User: The target is a TraR/DksA family transcriptional regulator from Gammaproteobacteria.

Target sequence: MKQYDEVRSHLIEMLEELDERLSKITADVKHENVELEKDWDELAVQSENNEVIDYIGNATRMERDRVKEAISRIDKGEYGICELCGEPIKEERLKAVPYSSMCVKCASQAGC

Starting minibinder: SDLVALFQEILEETPDSLEAARELAERIDDPKMRRLFERFLRRISEYFEESGLPPSGWSATIIEVAIEAVARRAAQ

Here is the predicted structure of the unmutated complex.
Amino acid sequence: MKQYDEVRSHLIEMLEELDERLSKITADVKHENVELEKDWDELAVQSENNEVIDYIGNATRMERDRVKEAISRIDKGEYGICELCGEPIKEERLKAVPYSSMCVKCASQAGC
Amino acid sequence: SDLVALFQEILEETPDSLEAARELAERIDDPKMRRLFERFLRRISEYFEESGLPPSGWSATIIEVAIEAVARRAAQ
Repeated sequence: MKQYDEVRSHLIEMLEELDERLSKITADVKHENVELEKDWDELAVQSENNEVIDYIGNATRMERDRVKEAISRIDKGEYGICELCGEPIKEERLKAVPYSSMCVKCASQAGC
Repeated sequence: SDLVALFQEILEETPDSLEAARELAERIDDPKMRRLFERFLRRISEYFEESGLPPSGWSATIIEVAIEAVARRAAQ
């Protein structure tokens, strides 16, 4: 057992929540596609809303993939180690972003 | 990006992603980008409330995607 069993359980709960969120987002996207049209002001607001929902969906899919990978890394004994530089990931970072695969330095550079 | 790097630094001291994002917004120098980012955060919050999604939906990943989307839009 061990060091990361509670984290693993938390990641599984996150995965379930992300799947539920994706189902809701998918339904909302389909609904918006049916309600097209109208005046210019409503079109501008509706277009911005659709964009936000799309970004949330993209982020949710990315987060789900990251959570799945984090679970895999726990099972392989690789969790908590930066995948780029090999340094330990700070505990504070793992508490804030449990699915982190990179330390802050590497994550900041990869964000470009 | 520079904003993603700054967000990651803030997150180490403020481990709640939404609080870290609000602190990031205060540090955005470009007023257009700051207003877009703040509006994007508000619209995400409104969507969570309207959809019944829990506040735990605020994650570092959603903030990072928001930063990139706002930066691209501000460049236009």

Advisor: All structures and binding outcomes here come from computed models of the complex, not from measurements.

User: Does A to G at position 69 of the binder hurt or help binding?

Advisor: It is predicted to hurt. A69, in helix 4, rests against target Y55, which glycine hardly reaches, and binder F40 also loses contact with target V52. The alanine methyl probably supplies useful packing and steadies the helix. The starting design remains the template, the best design so far, on which each trial is built and judged.

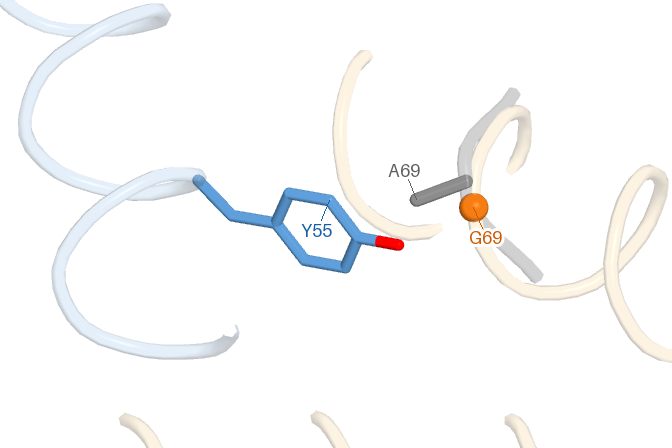
A to G at position 69 beside target Y55, with the old side chain gray, the new one orange and target residues blue. In every panel, a dashed line is a polar contact in that particular model; the description keeps to bonds found in a majority of the models.

User: What would you expect from F to H at position 40, G to A at position 57 and I to H at position 62?

Advisor: Expect much weaker binding, likely. In the template, F40 lies against target V52 and Y55, I62 meets target I56 and A59, and G57 grazes target R21. The variant cannot be placed reliably on the target. Making hydrophobic positions polar may be responsible, but no substitution is isolated.

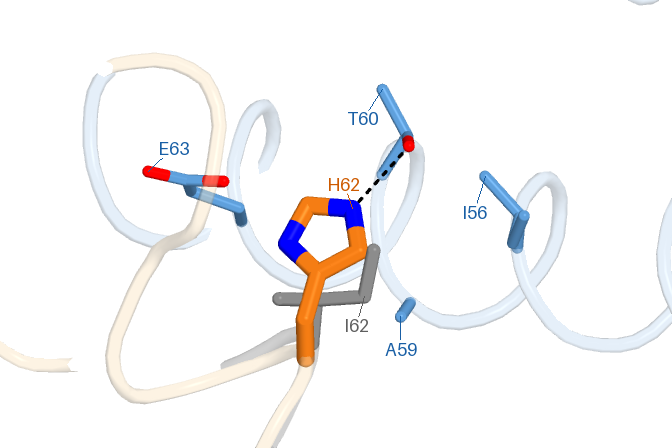
I to H at position 62, with target I56, A59, T60 and E63.

User: How would you categorise Q to E at position 8, R to Y at position 39 and S to R at position 51?

Advisor: Affinity-reducing, as modelled. Binder E8 turns a hydrogen bond with target R93 into a salt bridge, and binder R51 does likewise with target D28. Binder Y39, however, gives up arginine's salt bridge to target E48 and finds no lasting partner. That loss may outweigh the new pairs, though the effects cannot be separated.

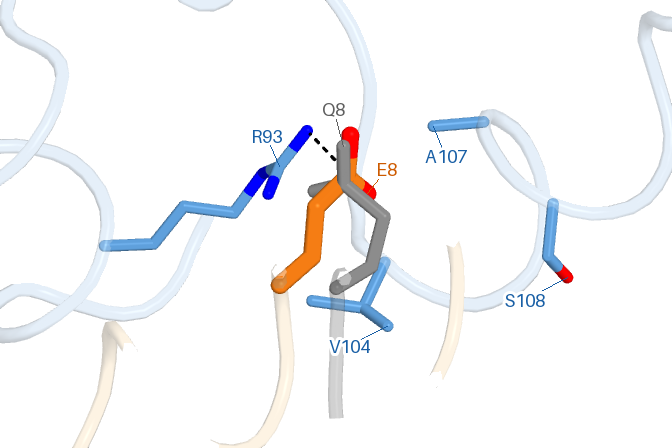
Q to E at position 8, with target R93, V104, A107 and S108.

User: Would E to L at position 12, S to P at position 17 and I to H at position 62 help or hurt?

Advisor: Hurt badly, the prediction says. The template's E12 pairs with target K90 and touches V104, while its S17 has no stable target contact. Leucine cannot keep that charge pair, and histidine makes position 62 more polar, but no dependable bound arrangement emerges to show which matters.

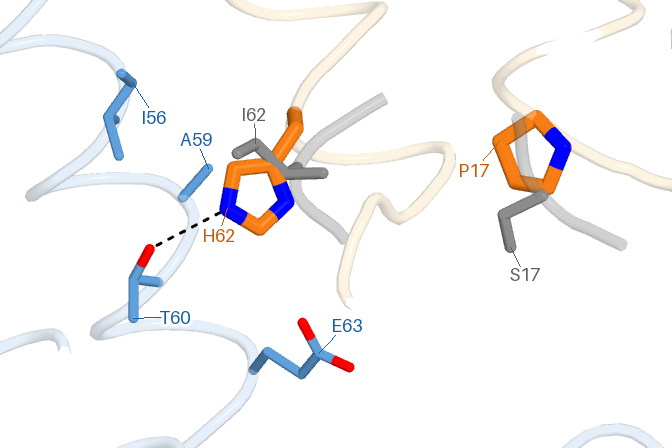
I to H at position 62 and S to P at position 17, with target I56, A59, T60 and E63.

User: Say whether F to I at position 40 hurts or helps.

Advisor: Neither, in the model, so the template keeps F40. Isoleucine at this helix 3 site holds on to target Y55 and lets go of V52. A hydrophobic contact with the tyrosine seems sufficient, even without an aromatic ring on the binder's side.

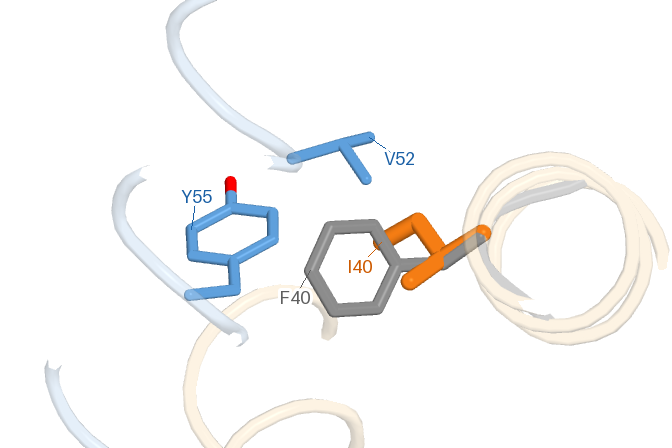
F to I at position 40, with target V52 and Y55.

User: What would you expect from just E to L at position 12 and I to H at position 62?

Advisor: Expect far weaker binding, likely. Again there is no trustworthy placement from which to read contacts. The drop evidently does not require proline at position 17, leaving the removed charge opposite target K90, the histidine opposite target I56 and A59, or both.

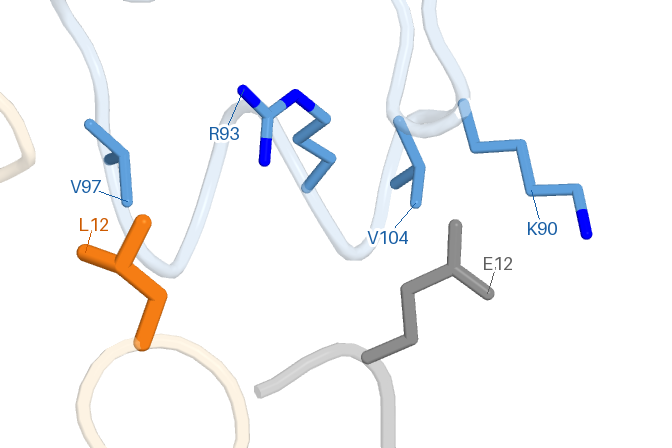
E to L at position 12, overlaid on the template's pose, with target K90, R93, V97 and V104.

User: Categorise L to F at position 53 with R to K at position 73.

Advisor: Affinity-enhancing, by prediction. In a binder loop, F53 keeps leucine's contacts with target R21 and K24 and also reaches I25. In helix 4, K73 preserves the salt bridge to target E51. The ring's wider packing is the likelier cause, although neither is tested alone. Both enter the template.

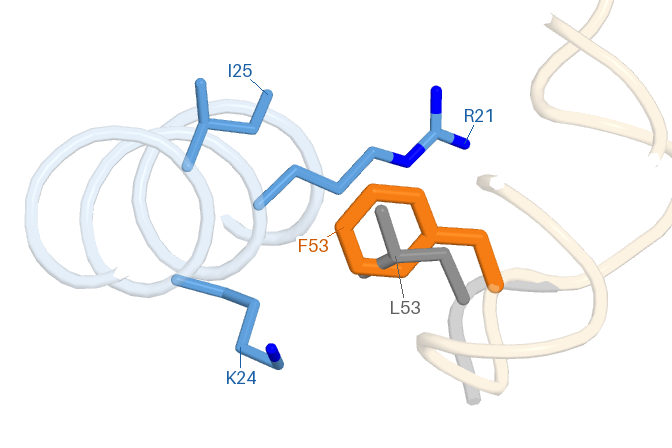
L to F at position 53, with target R21, K24 and I25.

User: Would E to H at position 12 and R to V at position 43 help or hurt?

Advisor: Hurt, by a large computed margin. Binder H12 still touches target V104 but loses the salt bridge to K90. Binder V43 sits against target N49 and V52, without arginine's salt bridge to E48 or hydrogen bond to N49. Binder A60, T61 and I62 also shed contacts, suggesting that the disturbance spreads to helix 4.

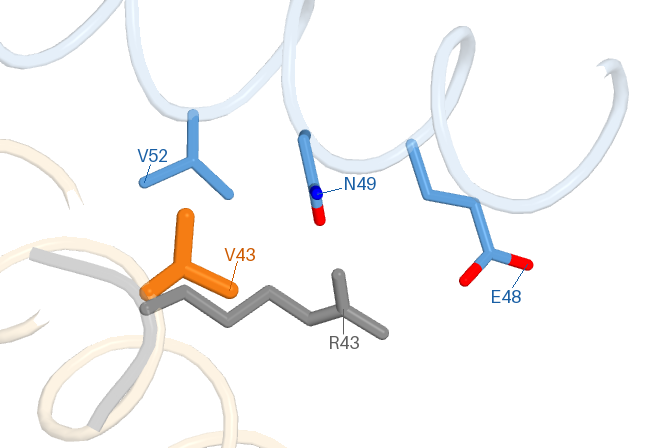
R to V at position 43, with target E48, N49 and V52.

User: Do V to R at position 4, M to L at position 33 and I to H at position 62 hurt or help?

Advisor: They are predicted to hurt greatly. Binder R4 gains a contact with target G111, and position 33 stays off the interface. Binder H62 trades packing on target I56 for a hydrogen bond to T60, while binder T61 loses its backbone hydrogen bond to target Y99. The recurring histidine is the main suspect.

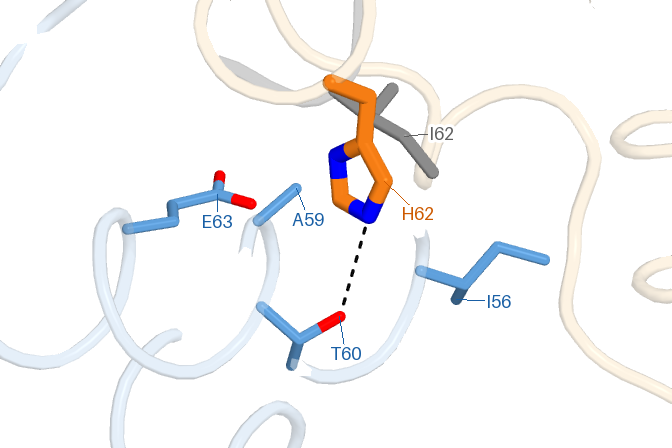
I to H at position 62, with target I56, A59, T60 and E63.

User: What would you expect from A to G at position 5, S to P at position 17 and I to M at position 44?

Advisor: Expect stronger binding, probably. Binder G5 only brushes target S108, where alanine packed, P17 makes no steady contact, and binder M44 meets target I56 as isoleucine did. Elsewhere, binder V4 and F48 gain contacts with target G111 and I56, while binder I62 and V65 lose theirs with target I56 and M62. These mixed shifts do not clearly explain the gain. All three substitutions join the template.

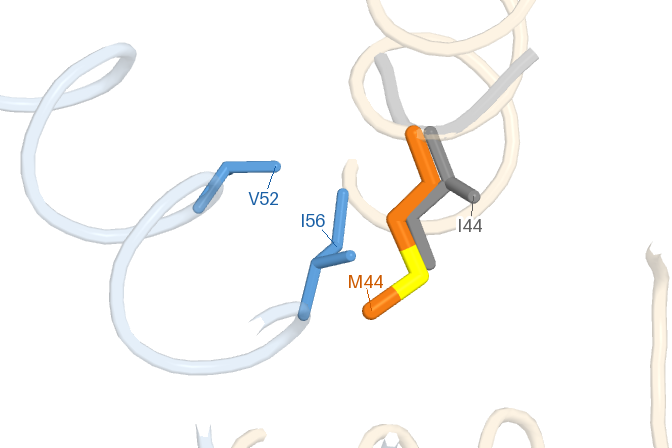
I to M at position 44, with target V52 and I56.

User: Categorise I to H at position 62 on its own.

Advisor: Strongly affinity-reducing, as modelled. The template's I62 touches target A59, and histidine keeps that contact, adds target I56 and hydrogen-bonds to T60. Those contacts do not explain the drop, though partly burying the polar imidazole may cost more than the bond repays. This substitution could account for the earlier losses in which it appears.

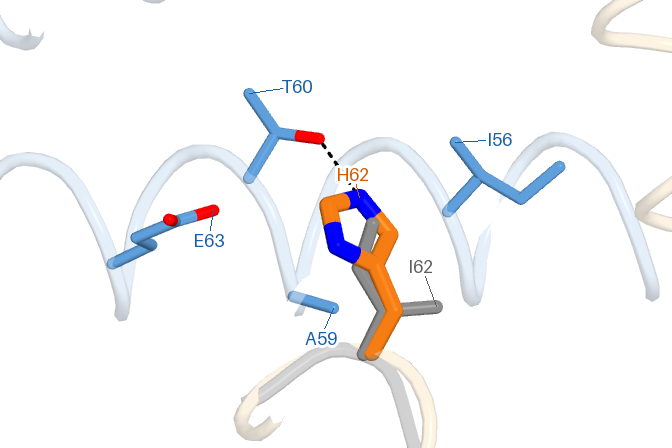
I to H at position 62, with target I56, A59, T60 and E63.

User: Would Y to M at position 47 and A to M at position 69 help or hurt?

Advisor: Hurt severely, in the prediction. Binder Y47 spans target I25, D28, I53 and I56 and hydrogen-bonds to D28. Methionine touches target V52, I53 and I56, abandoning I25 and D28. Binder M69 still meets target Y55. Losing the tyrosine's reach and hydroxyl is a plausible cause, but added bulk at position 69 may contribute.

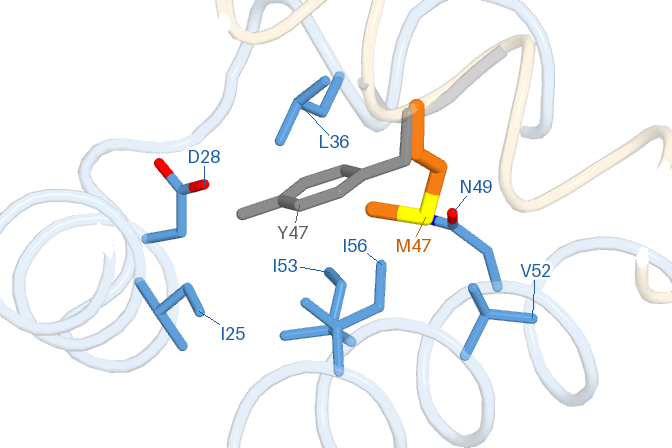
Y to M at position 47, with target residues including I25, D28, V52, I53 and I56.

User: Say whether V to M at position 4, F to H at position 40 and A to G at position 69 hurt or help.

Advisor: They hurt predicted binding considerably. Binder M4 touches target G111 as valine did. Binder H40 keeps target Y55 but loses V52, and binder G69 scarcely reaches Y55. The glycine was unfavorable alone, and a polar histidine beside the same tyrosine may compound the loss.

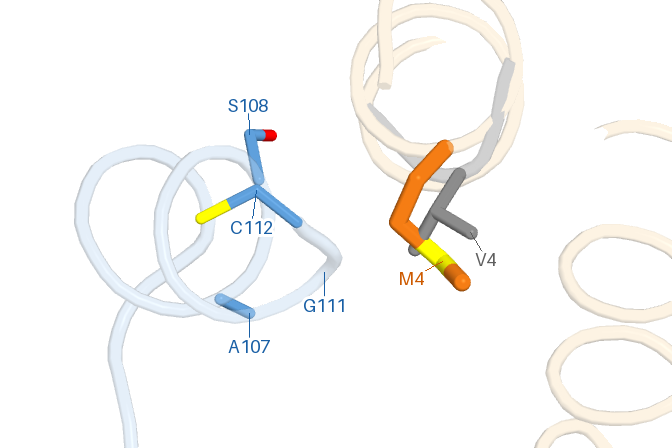
V to M at position 4, with target A107, S108, G111 and C112.

User: What would you expect from R to M at position 43 and E to R at position 64?

Advisor: Expect much weaker binding, likely. The template's R43 and E64 form salt bridges with target E48 and R66, respectively. Methionine removes one charge, and arginine reverses the other, inviting repulsion. The model settles on no reliable complex, so this is an inference from the old contacts.

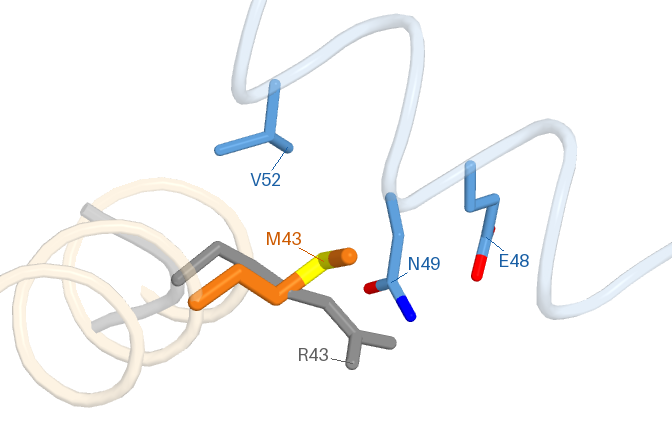
R to M at position 43, with target E48, N49 and V52.

User: Categorise Q to V at position 8, F to V at position 40 and I to Y at position 62.

Advisor: Affinity-neutral, by prediction, so the template stands. Binder V8 exchanges hydrogen bonds to target R93 and C112 for packing on V104, A107 and S108. Binder V40 retains target Y55 but not V52. Binder Y62 extends from target A59 to I56 and T60, hydrogen-bonding to R21 and T60. Gains and losses may cancel, but size alone seems unlikely to be histidine's problem at position 62.

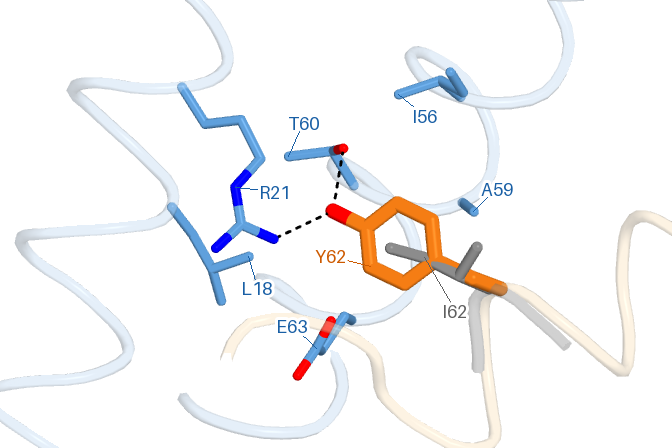
I to Y at position 62, with target L18, R21, I56, A59, T60 and E63.

User: Would V to M at position 4, Q to N at position 8 and E to R at position 68 help or hurt?

Advisor: Neither, really, in the model, and none is kept. Binder M4 has a looser contact with target G111, and binder N8 keeps the hydrogen bond to target R93 but not to C112. Position 68, previously at the interface's fringe, now puts a positive charge near target R66 with no evident net penalty.

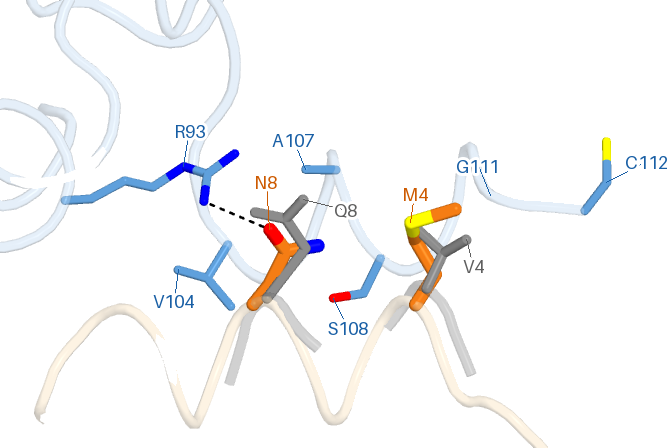
Q to N at position 8 and V to M at position 4, with target residues including R93, S108, G111 and C112.

User: Does F to R at position 40 hurt or help?

Advisor: It hurts sharply, as computed. Arginine still lies against target Y55 but leaves V52, and binder V65 shifts from target Y55 to M62. Isoleucine also gave up V52 without penalty, so the likelier problem is a charge in this hydrophobic patch.

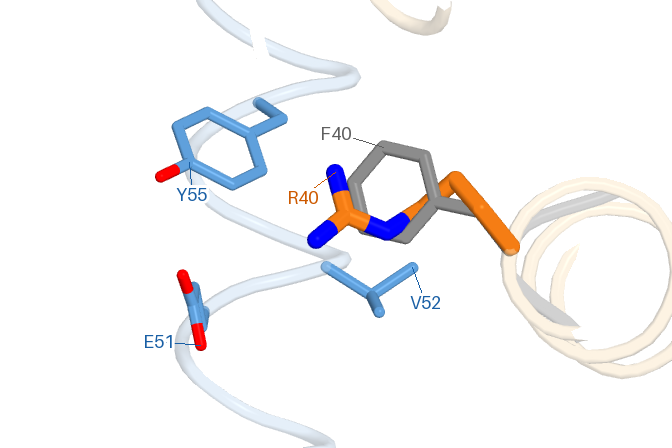
F to R at position 40, with target E51, V52 and Y55.

User: What would you expect from G to A at position 57 alone?

Advisor: Expect stronger binding, probably. The loop glycine makes a backbone hydrogen bond to target R21, whereas alanine packs against that residue, and binder V65 regains target M62. The methyl may add packing and restrain the loop, a benefit presumably masked earlier by the accompanying histidines. A57 joins the template.

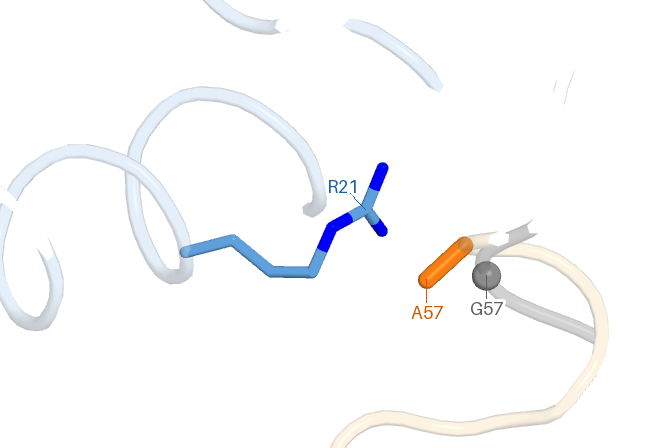
G to A at position 57, with target R21.

User: Which design is best overall?

Advisor: The latest template, predicted to bind far better than the start, carries G5, P17, M44, F53, A57 and K73.

Final sequence: SDLVGLFQEILEETPDPLEAARELAERIDDPKMRRLFERFLRRMSEYFEESGFPPSAWSATIIEVAIEAVARKAAQ

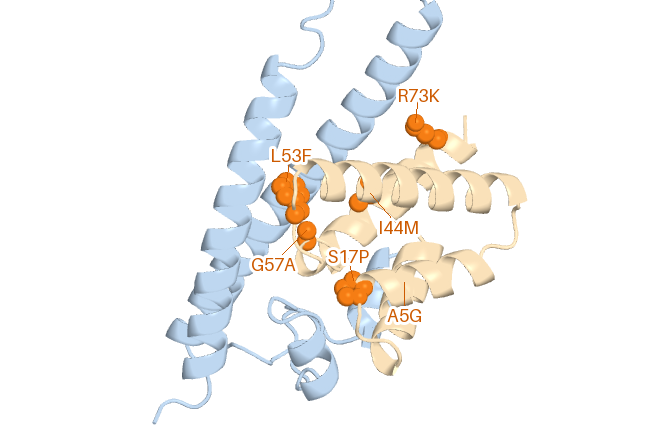
The whole final complex, with the target pale blue, the binder pale orange and side chains that differ from the start as orange spheres.

User: What does this target want from a binder?

Advisor: The predictions favor hydrophobic cover for target V52, Y55, I56 and A59, supplied by binder F40, M44, Y47, F48, I62, V65 and A69. Position 40 accepts phenylalanine or isoleucine, and tyrosine at 47 also reaches target I25 and D28. In the loop, alanine at 57 and, probably, phenylalanine at 53 suit the surface around target R21.

Around that core, they favor keeping complementary charges: binder R39 and R43 opposite target E48, binder E64 opposite target R66, and lysine or arginine at 73 opposite target E51. Binder T61, never varied, hydrogen-bonds to target R66 and Y99, while binder positions 4 and 8 appear tolerant.

They disfavor histidine at 62, arginine at 40 and glycine at 69, each tested alone. Combined substitutions also argue against replacing Y47 or giving up the charges at 39, 43 and 64.